The target is a YbjN domain-containing protein from Corynebacterium, or possibly one domain of it: MTSNTPTPYEPQRAVAILDENGIRSELRGDNLLVGFTDLVVQFTVASDQLTATGVWRGTLPISASAQLLSACTTFNETQVFPTMSFERQGDTLSVFLRRGTDVTYGLSYNQLGAWLISTLEQCGNAAHWLAQIFPDSVDWDDEPAS

The starting binder is an antibody Fv: VH: EVQLVESGGGLIQPGGSLRLSCVVSGFTFSLIDLSWIRQAPGKGLEWVSVIDTGYKAYYADSVKGRFTISRDSSQNTLYLQMNSLRAEDTAVYYCARLGYPKFAWGQGTLVTVSS VL: DIQMTQSPSPLSASVGDRVTITCQASQDISSYLNWYQQKPGKAPKLLIHDATKLQAGVPSRFSGSGSGTDFTFTISSLQPEDIATYYCQQEYTKRSTFGGGTKVEIK

This is the structural model for those sequences.
């Protein structure tokens, strides 16, 4: 297909673009995962919406909820995407990064590529920013590569 | 087209310092890990250092404390600052992307440490 | 660090011979092992990734097998242009260590 023709979204199209850009990914069924040391981003499709969900590896204690709320508010006010939020996960708070796009009528190769790469870059920038403001949350030993 | 181009090699005395540079194209620079690999004359490949997308750096024990890897995404450039150089650091230094799906190596830059 | 032990080194063989090089990791690295070919004065060239997967444009006489700790690289029929040093490299950790290399020479 030409780069100008909208085509139905399929995860294999995203894998091809990520491969061309040197970005490792793993396809588990219809769920596409992209892993970094400090962030995992999952791409899923539901109801004609392609959604990126980034999970920041760092966690915060429940007592930091006010500081984390302030950080999320600041990020969301100054960045168009992704949207930053947090959720309680047992005894800790976890940070999420989300961006969606409508795929009802498909995406061209260039549209899908631009969306994937910009989403991953901004999620990475967000993770880096979080590590700067919450340095105690990122003091880990490395995990085996996946 | 993928290109990794090293520079900054040369002749230096023991105890001296050099900074190597690697200009990278054909990747989304901010989303890949980047490595330095060296090869002493007539010897095998030795991993030296890697820096990940989160700016976390890892070093071989032989260079830890003396070498510093860094990256500048605005310049698409990887650096290796080499301090307290020793004769055993004499090697061709390669800039590399050492991971699926897209492997790449530069041409190498020679560092010679001798008095 | 994960130590990669490569054998034999060196290796002499005749054109047409089957050549086998082994690589042993000091711990389980699943299938995260790559094979490189390096000719004098050149940067290494990737031949095989993920233990068994041949890179595009690499001749089919090259193959790889194994998982866990024991890996094998095979040239089914050695050609004159295959004179080179071959390296294994683990990709299991960010600290990507290499085997010591196997220099393949024609008798």
């Amino acid at each position: 297909m030409t780069s100008n023709t909208p085509t139905p979204y399929e995860p294999q199209r995203a894998v091809a673009i990520l491969d061309e850009n040197g970005i490792r990914s793993e396809l588990r069924g219809d769920n596409l995962l992209v892993g970094f040391t400090d962030l995992v981003v999952q791409f899923t499709v539901a109801s004609d919406q392609l959604t990126a969900t980034g999970v920041w590896r760092g966690t915060l204690p429940i007592s930091a909820s006010a500081q984390l709320l302030s950080a999320c508010t600041t990020f969301n006010e100054t960045q168009v995407f992704p949207t930053m939020s947090f959720e309680r996960q047992g005894d800790t708070l976890s940070v999420f990064l989300r961006r969606g796009t409508d795929v009802t009528y498909g995406l061209s190769y260039n549209q899908l590529g631009a969306w994937l790469i910009s989403t991953l870059e901004q999620c990475g920038n967000a993770a880096h920013w979080l590590a700067q403001i919450f340095p105690d949350s990122v003091d880990w030993d490395d995990e085996p590569a996946s | 087209e993928v290109q990794l181009v090293e520079s900054g090699g040369g002749l230096i005395q023991p105890g001296g310092s050099l900074r190597l540079s690697c200009v990278v194209s054909g990747f989304t620079f901010s989303l890949i890990d980047l490595s330095w690999i060296r090869q002493a004359p007539g010897k095998g490949l030795e991993w030296v250092s890697v820096i990940d997308t989160g700016y976390k750096a890892y070093y071989a024990d032989s260079v830890k404390g003396r070498f510093t890897i860094s990256r500048d995404s605005s310049q698409n450039t990887l650096y290796l600052q080499m301090n307290s150089l020793r004769a055993e650091d004499t090697a061709v230094y390669y800039c590399a992307r050492l991971g699926y799906p897209k492997f790449a190596w530069g041409q190498g830059t020679l560092v010679t440490v001798s008095s | 660090d994960i130590q990669m032990t490569q054998s034999p080194s060196p290796l002499s063989a005749s054109v047409g011979d089957r050549v086998t090089i082994t690589c042993q990791a000091s711990q389980d690295i699943s299938s995260y092992l790559n094979w490189y070919q390096q000719k004098p004065g050149k940067a290494p060239k990737l031949l095989i990734h993920d233990a068994t997967k041949l890179q595009a444009g690499v001749p089919s006489r090259f193959s790889g097998s194994g998982s866990g700790t024991d890996f094998t690289f095979t040239i089914s029929s050695l050609q004159p242009e295959d004179i080179a040093t071959y390296y294994c490299q683990q990709e299991y950790t960010k600290r990507s260590t290499f085997g010591g290399g196997t220099k393949v020479e024609i008798k």

The site spans target residues L18 to S25, F36 to D38, a helical surface including L120, E121 and H128, and a loop around W140 and D142. Heavy-chain CDR-H1 and CDR-H3 meet the first stretch, while CDR-H2 lies beside target F36, T37, H128 and D142. Numbering is sequential along each chain. Nothing here is measured in an experiment: structures and effects on binding are all computed.

## Heavy-chain Y55H

What comes of replacing Y with H at heavy-chain position 55?

Predicted binding is weaker than for the starting design, which remains the current lead. Both rings rest against target H128 from CDR-H2, so the contacts do not explain the drop.

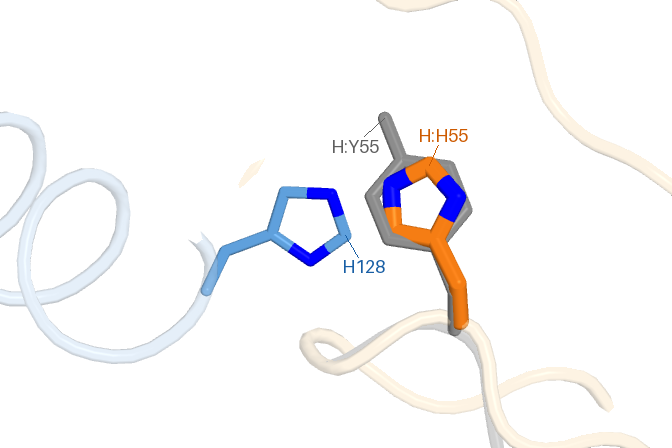
Heavy-chain Y to H at position 55 is shown beside target H128, with the old side chain gray, the new one orange and the target blue. In every panel, a dashed line is a polar contact in that particular model; some don't hold up in repeat predictions, and the text doesn't count them.

## Light-chain E91W

How does E to W at light-chain position 91 fare?

This candidate is inferior by the score. The CDR-L3 glutamate forms a salt bridge with target R24, whereas tryptophan cannot be placed reliably. Trading a complementary charge for a bulky neutral ring is the likely cost.

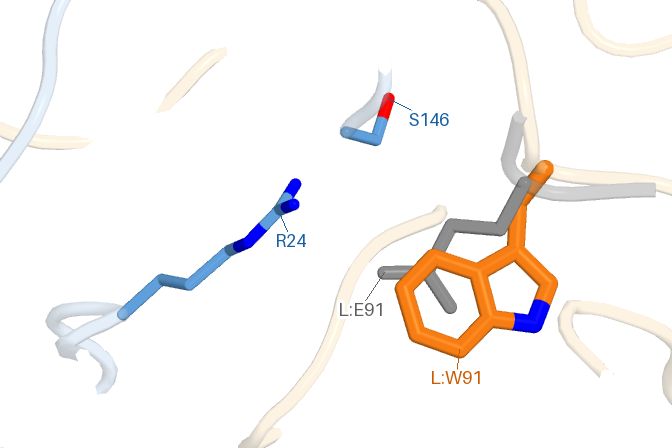
Light-chain E to W at position 91 appears with target R24 and S146.

## Heavy-chain Y100R

What does Y to R at heavy-chain position 100 do?

It makes predicted binding much stronger, and the candidate becomes the current lead. The CDR-H3 tyrosine lies against target R24; arginine puts a second positive charge near that residue, which would normally be unfavorable and does not explain the gain. Elsewhere, heavy-chain T28 gains a backbone-to-backbone hydrogen bond with target N21, so the loops may sit better overall.

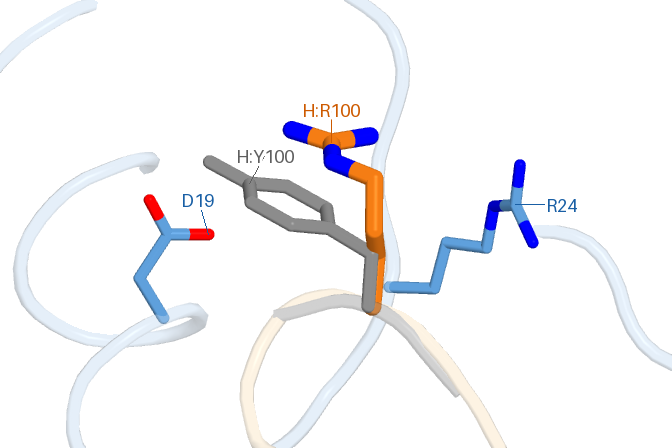
Heavy-chain Y to R at position 100 is drawn with target D19 and R24.

## Heavy-chain Y55D

What about Y to D at heavy-chain position 55?

The replacement is expected to hurt badly and is dropped. Tyrosine leans on target H128, but the position of aspartate is uncertain. A short, charged side chain probably cannot supply the same packing surface.

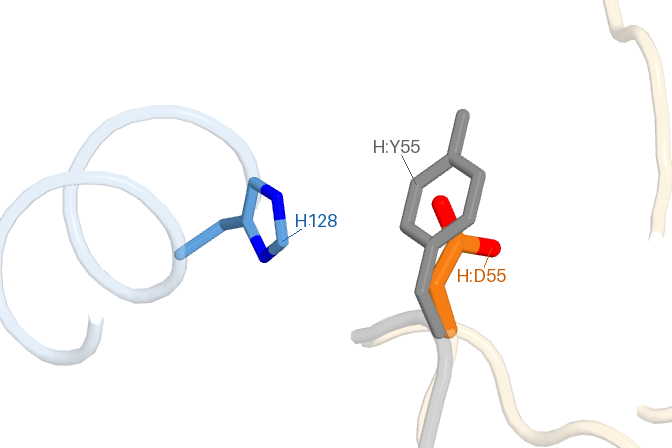
Heavy-chain Y to D at position 55 is laid onto the earlier design's pose, beside target H128.

## Heavy-chain Y55R

How does Y to R at heavy-chain position 55 compare?

It is about level by the score, so the current lead keeps tyrosine. Arginine maintains the contact with target H128, and heavy-chain K102 gains packing against target E20. Arginine's length and flat end may stand in for tyrosine better than the smaller histidine or aspartate can.

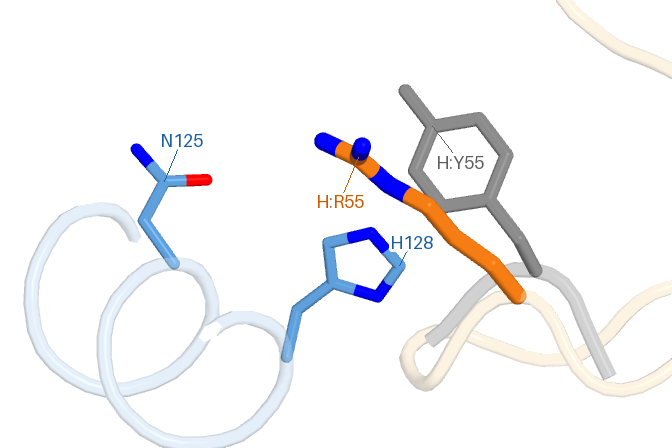
Heavy-chain Y to R at position 55 appears with target N125 and H128.

## Heavy-chain T53S

What follows from T to S at heavy-chain position 53?

Predicted binding is essentially unchanged, and threonine stays. It sits against target F36 from CDR-H2, while serine, lacking the methyl group, only grazes the ring. The hydrogen bond from light-chain K94 to target T37 also disappears, suggesting that neither contact is decisive.

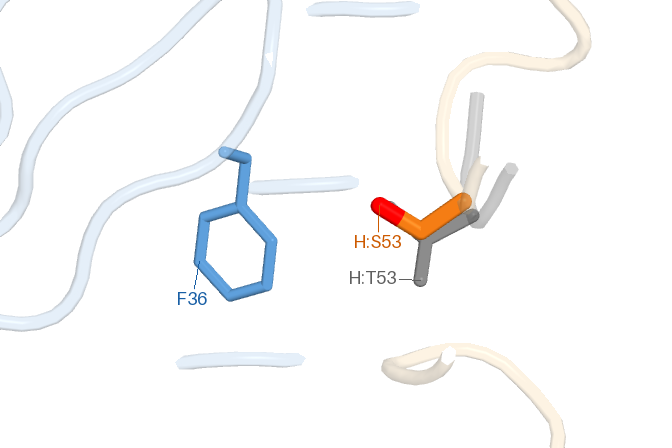
Heavy-chain T to S at position 53 is shown beside target F36.

## Heavy-chain K102L

What is the effect of K to L at heavy-chain position 102?

The candidate is far inferior by the score and is set aside. Leucine keeps this CDR-H3 position against target G22, but its hydrocarbon side chain cannot make lysine's hydrogen bond to the backbone of target E20. The backbone bond between heavy-chain T28 and target N21 goes too. Together, these bonds plausibly anchor the antibody at the end of the target helix.

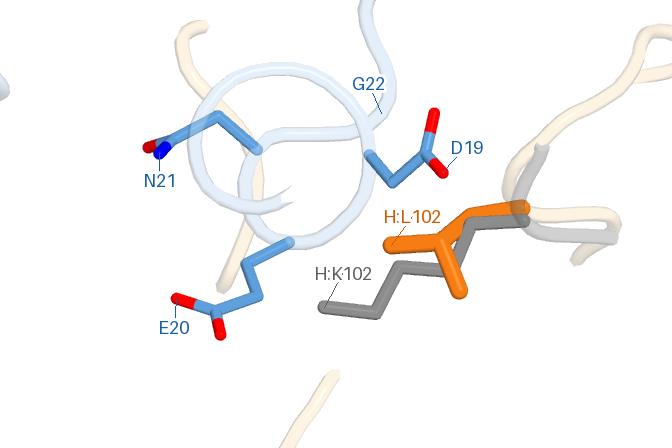
Heavy-chain K to L at position 102 is drawn with target D19, E20, N21 and G22.

## Heavy-chain D52R

How does the design respond to D to R at heavy-chain position 52?

Predicted binding becomes much weaker, so aspartate remains. This CDR-H2 residue hydrogen-bonds to target T37, whereas arginine has no well-defined placement. Its greater length, its reversed charge or both could be responsible.

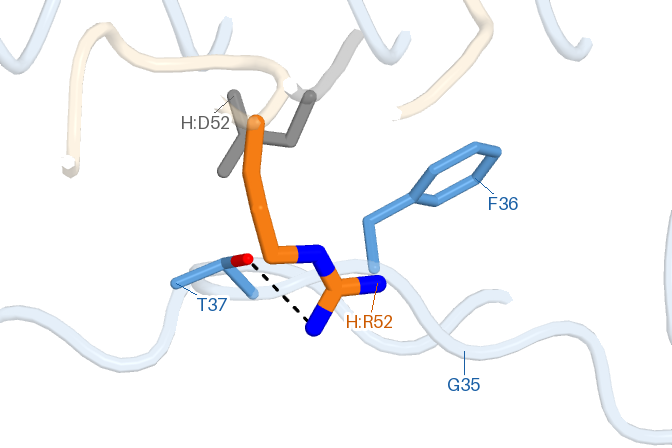
Heavy-chain D to R at position 52 appears with target G35, F36 and T37.

## Light-chain Y92Q

What happens with Y to Q at light-chain position 92?

It is expected neither to help nor to hurt, and is not kept. The CDR-L3 tyrosine only brushes target A145, and glutamine makes no lasting target contact. Light-chain R95 also loses its packing against target E143. This edge of the interface seems to contribute little.

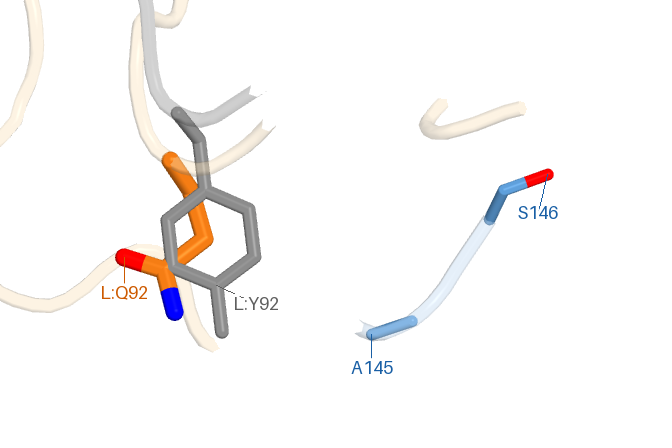
Light-chain Y to Q at position 92 is shown with target A145 and S146.

## Heavy-chain K56Y

Where does K to Y at heavy-chain position 56 leave the design?

This candidate is superior by the score and becomes the current lead, retaining heavy-chain R100. In the starting design, the CDR-H2 lysine bonds to the backbone of target W140 and pairs with target D142, but by this stage it merely skims D142. Tyrosine settles against target T37, D38 and W140. Its broad, rigid ring probably covers this patch better than a flexible lysine.

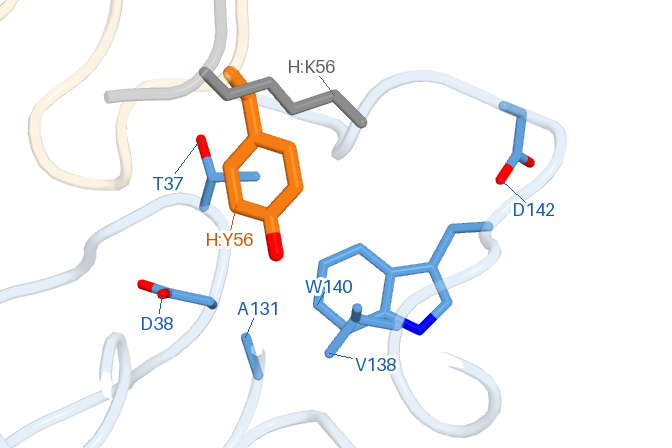
Heavy-chain K to Y at position 56 is drawn with target residues including T37, D38, W140 and D142.

## Heavy-chain R100Y

What if R to Y at heavy-chain position 100 restores the original residue?

The reversal is expected to hurt, and arginine stays. Both side chains lie against target R24. Tyrosine removes the like-charge pairing, and light-chain E91 gains a backbone hydrogen bond with target S146. However, heavy-chain Y56 loses its packing against target W140, and heavy-chain T28 loses its backbone bond with target N21. That bond accompanies arginine in both directions of this swap, which suggests an indirect benefit.

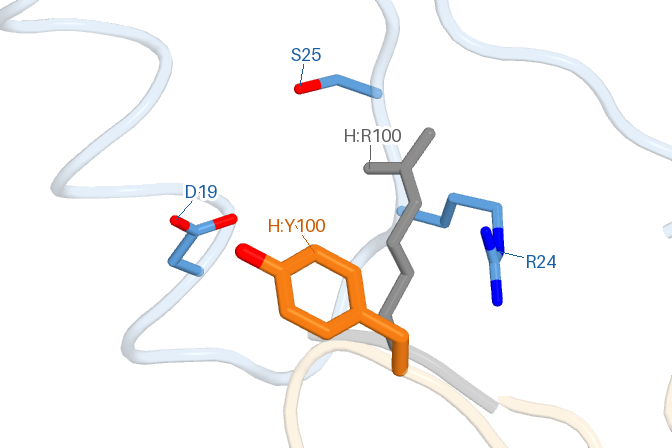
Heavy-chain R to Y at position 100 appears with target D19, R24 and S25.

## Heavy-chain G54A

What comes of G to A at heavy-chain position 54?

Predicted binding is stronger, and the replacement joins the current lead. Glycine has no consistent target contact, while alanine rests against target D38. Heavy-chain Y56 gives up its own contact with that residue and gains a hydrogen bond to the backbone of target V138. The added methyl group may fill a small gap and steady CDR-H2.

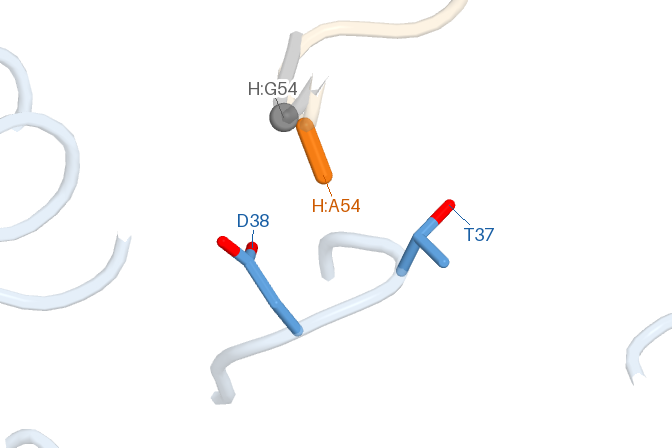
Heavy-chain G to A at position 54 is shown with target T37 and D38.

## Heavy-chain D52R with new neighbors

With heavy-chain A54 and Y56 present, how does D to R at heavy-chain position 52 fare?

It is far inferior by the score and is discarded. Arginine keeps the hydrogen bond to target T37 and also presses against it. Yet heavy-chain I32 loses contact with target G22, and heavy-chain A54 with target D38. Heavy-chain Y56 returns to target D38 but loses its bond to target V138. Accommodating arginine seems to disturb the surrounding fit.

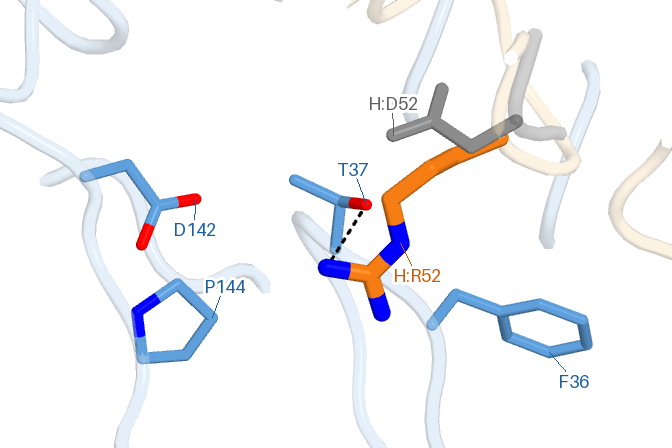
Heavy-chain D to R at position 52 is drawn with target F36, T37, D142 and P144.

## Heavy-chain A54F

What does A to F at heavy-chain position 54 do?

Predicted binding is much weaker, so the current lead keeps alanine. Where alanine touches only target D38, phenylalanine also reaches target F36, L39 and A127, and light-chain K94 gains a backbone hydrogen bond with target E143. But heavy-chain Y56 loses its bond to target V138. The large ring may crowd the loop at a cost that the extra contacts cannot repay.

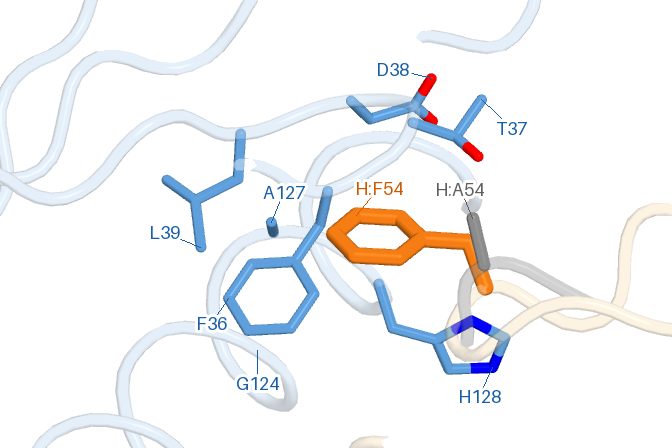
Heavy-chain A to F at position 54 appears with target residues including F36, D38, L39 and A127.

## What the target favors

The best design overall carries three heavy-chain replacements: G to A at position 54, K to Y at position 56 and Y to R at position 100. Its predicted binding is much stronger than the starting design's, and its interface is modelled with confidence.

Its sequence is: VH: EVQLVESGGGLIQPGGSLRLSCVVSGFTFSLIDLSWIRQAPGKGLEWVSVIDTAYYAYYADSVKGRFTISRDSSQNTLYLQMNSLRAEDTAVYYCARLGRPKFAWGQGTLVTVSS VL: DIQMTQSPSPLSASVGDRVTITCQASQDISSYLNWYQQKPGKAPKLLIHDATKLQAGVPSRFSGSGSGTDFTFTISSLQPEDIATYYCQQEYTKRSTFGGGTKVEIK

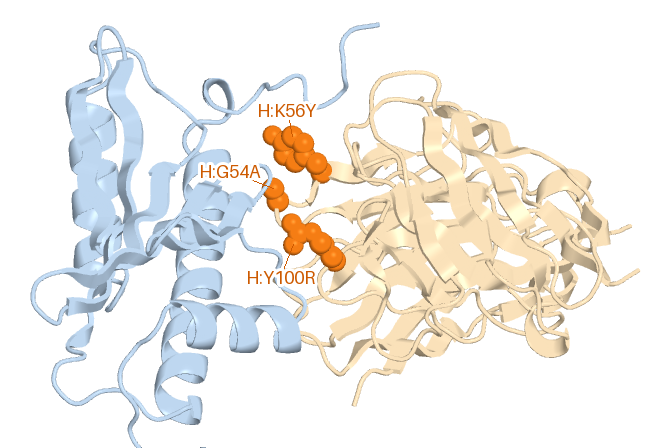
The whole final complex shows the target in pale blue and the binder in pale orange, with side chains that differ from the start as orange spheres.

The predictions favor a binder that holds the target backbone from E20 to G22 through hydrogen bonds from heavy-chain T28, R97 and K102, with acidic light-chain E91 facing target R24. Heavy-chain position 100 favors arginine over tyrosine, apparently indirectly. Heavy-chain L31 and P101 add nonpolar packing around target I23, though no candidate tests them.

In heavy-chain CDR-H2, the predictions favor a short hydrogen-bonding aspartate at position 52, a small alanine at 54, tyrosine or arginine at 55, and tyrosine at 56 against target T37 and W140. Heavy-chain position 53 tolerates serine, and light-chain position 92 tolerates glutamine.

They disfavor tryptophan at light-chain position 91 and, in the heavy chain, arginine at 52, phenylalanine at 54, histidine or aspartate at 55, and leucine at 102. Added bulk is best avoided where it costs a neighbor its hydrogen bond to the target backbone.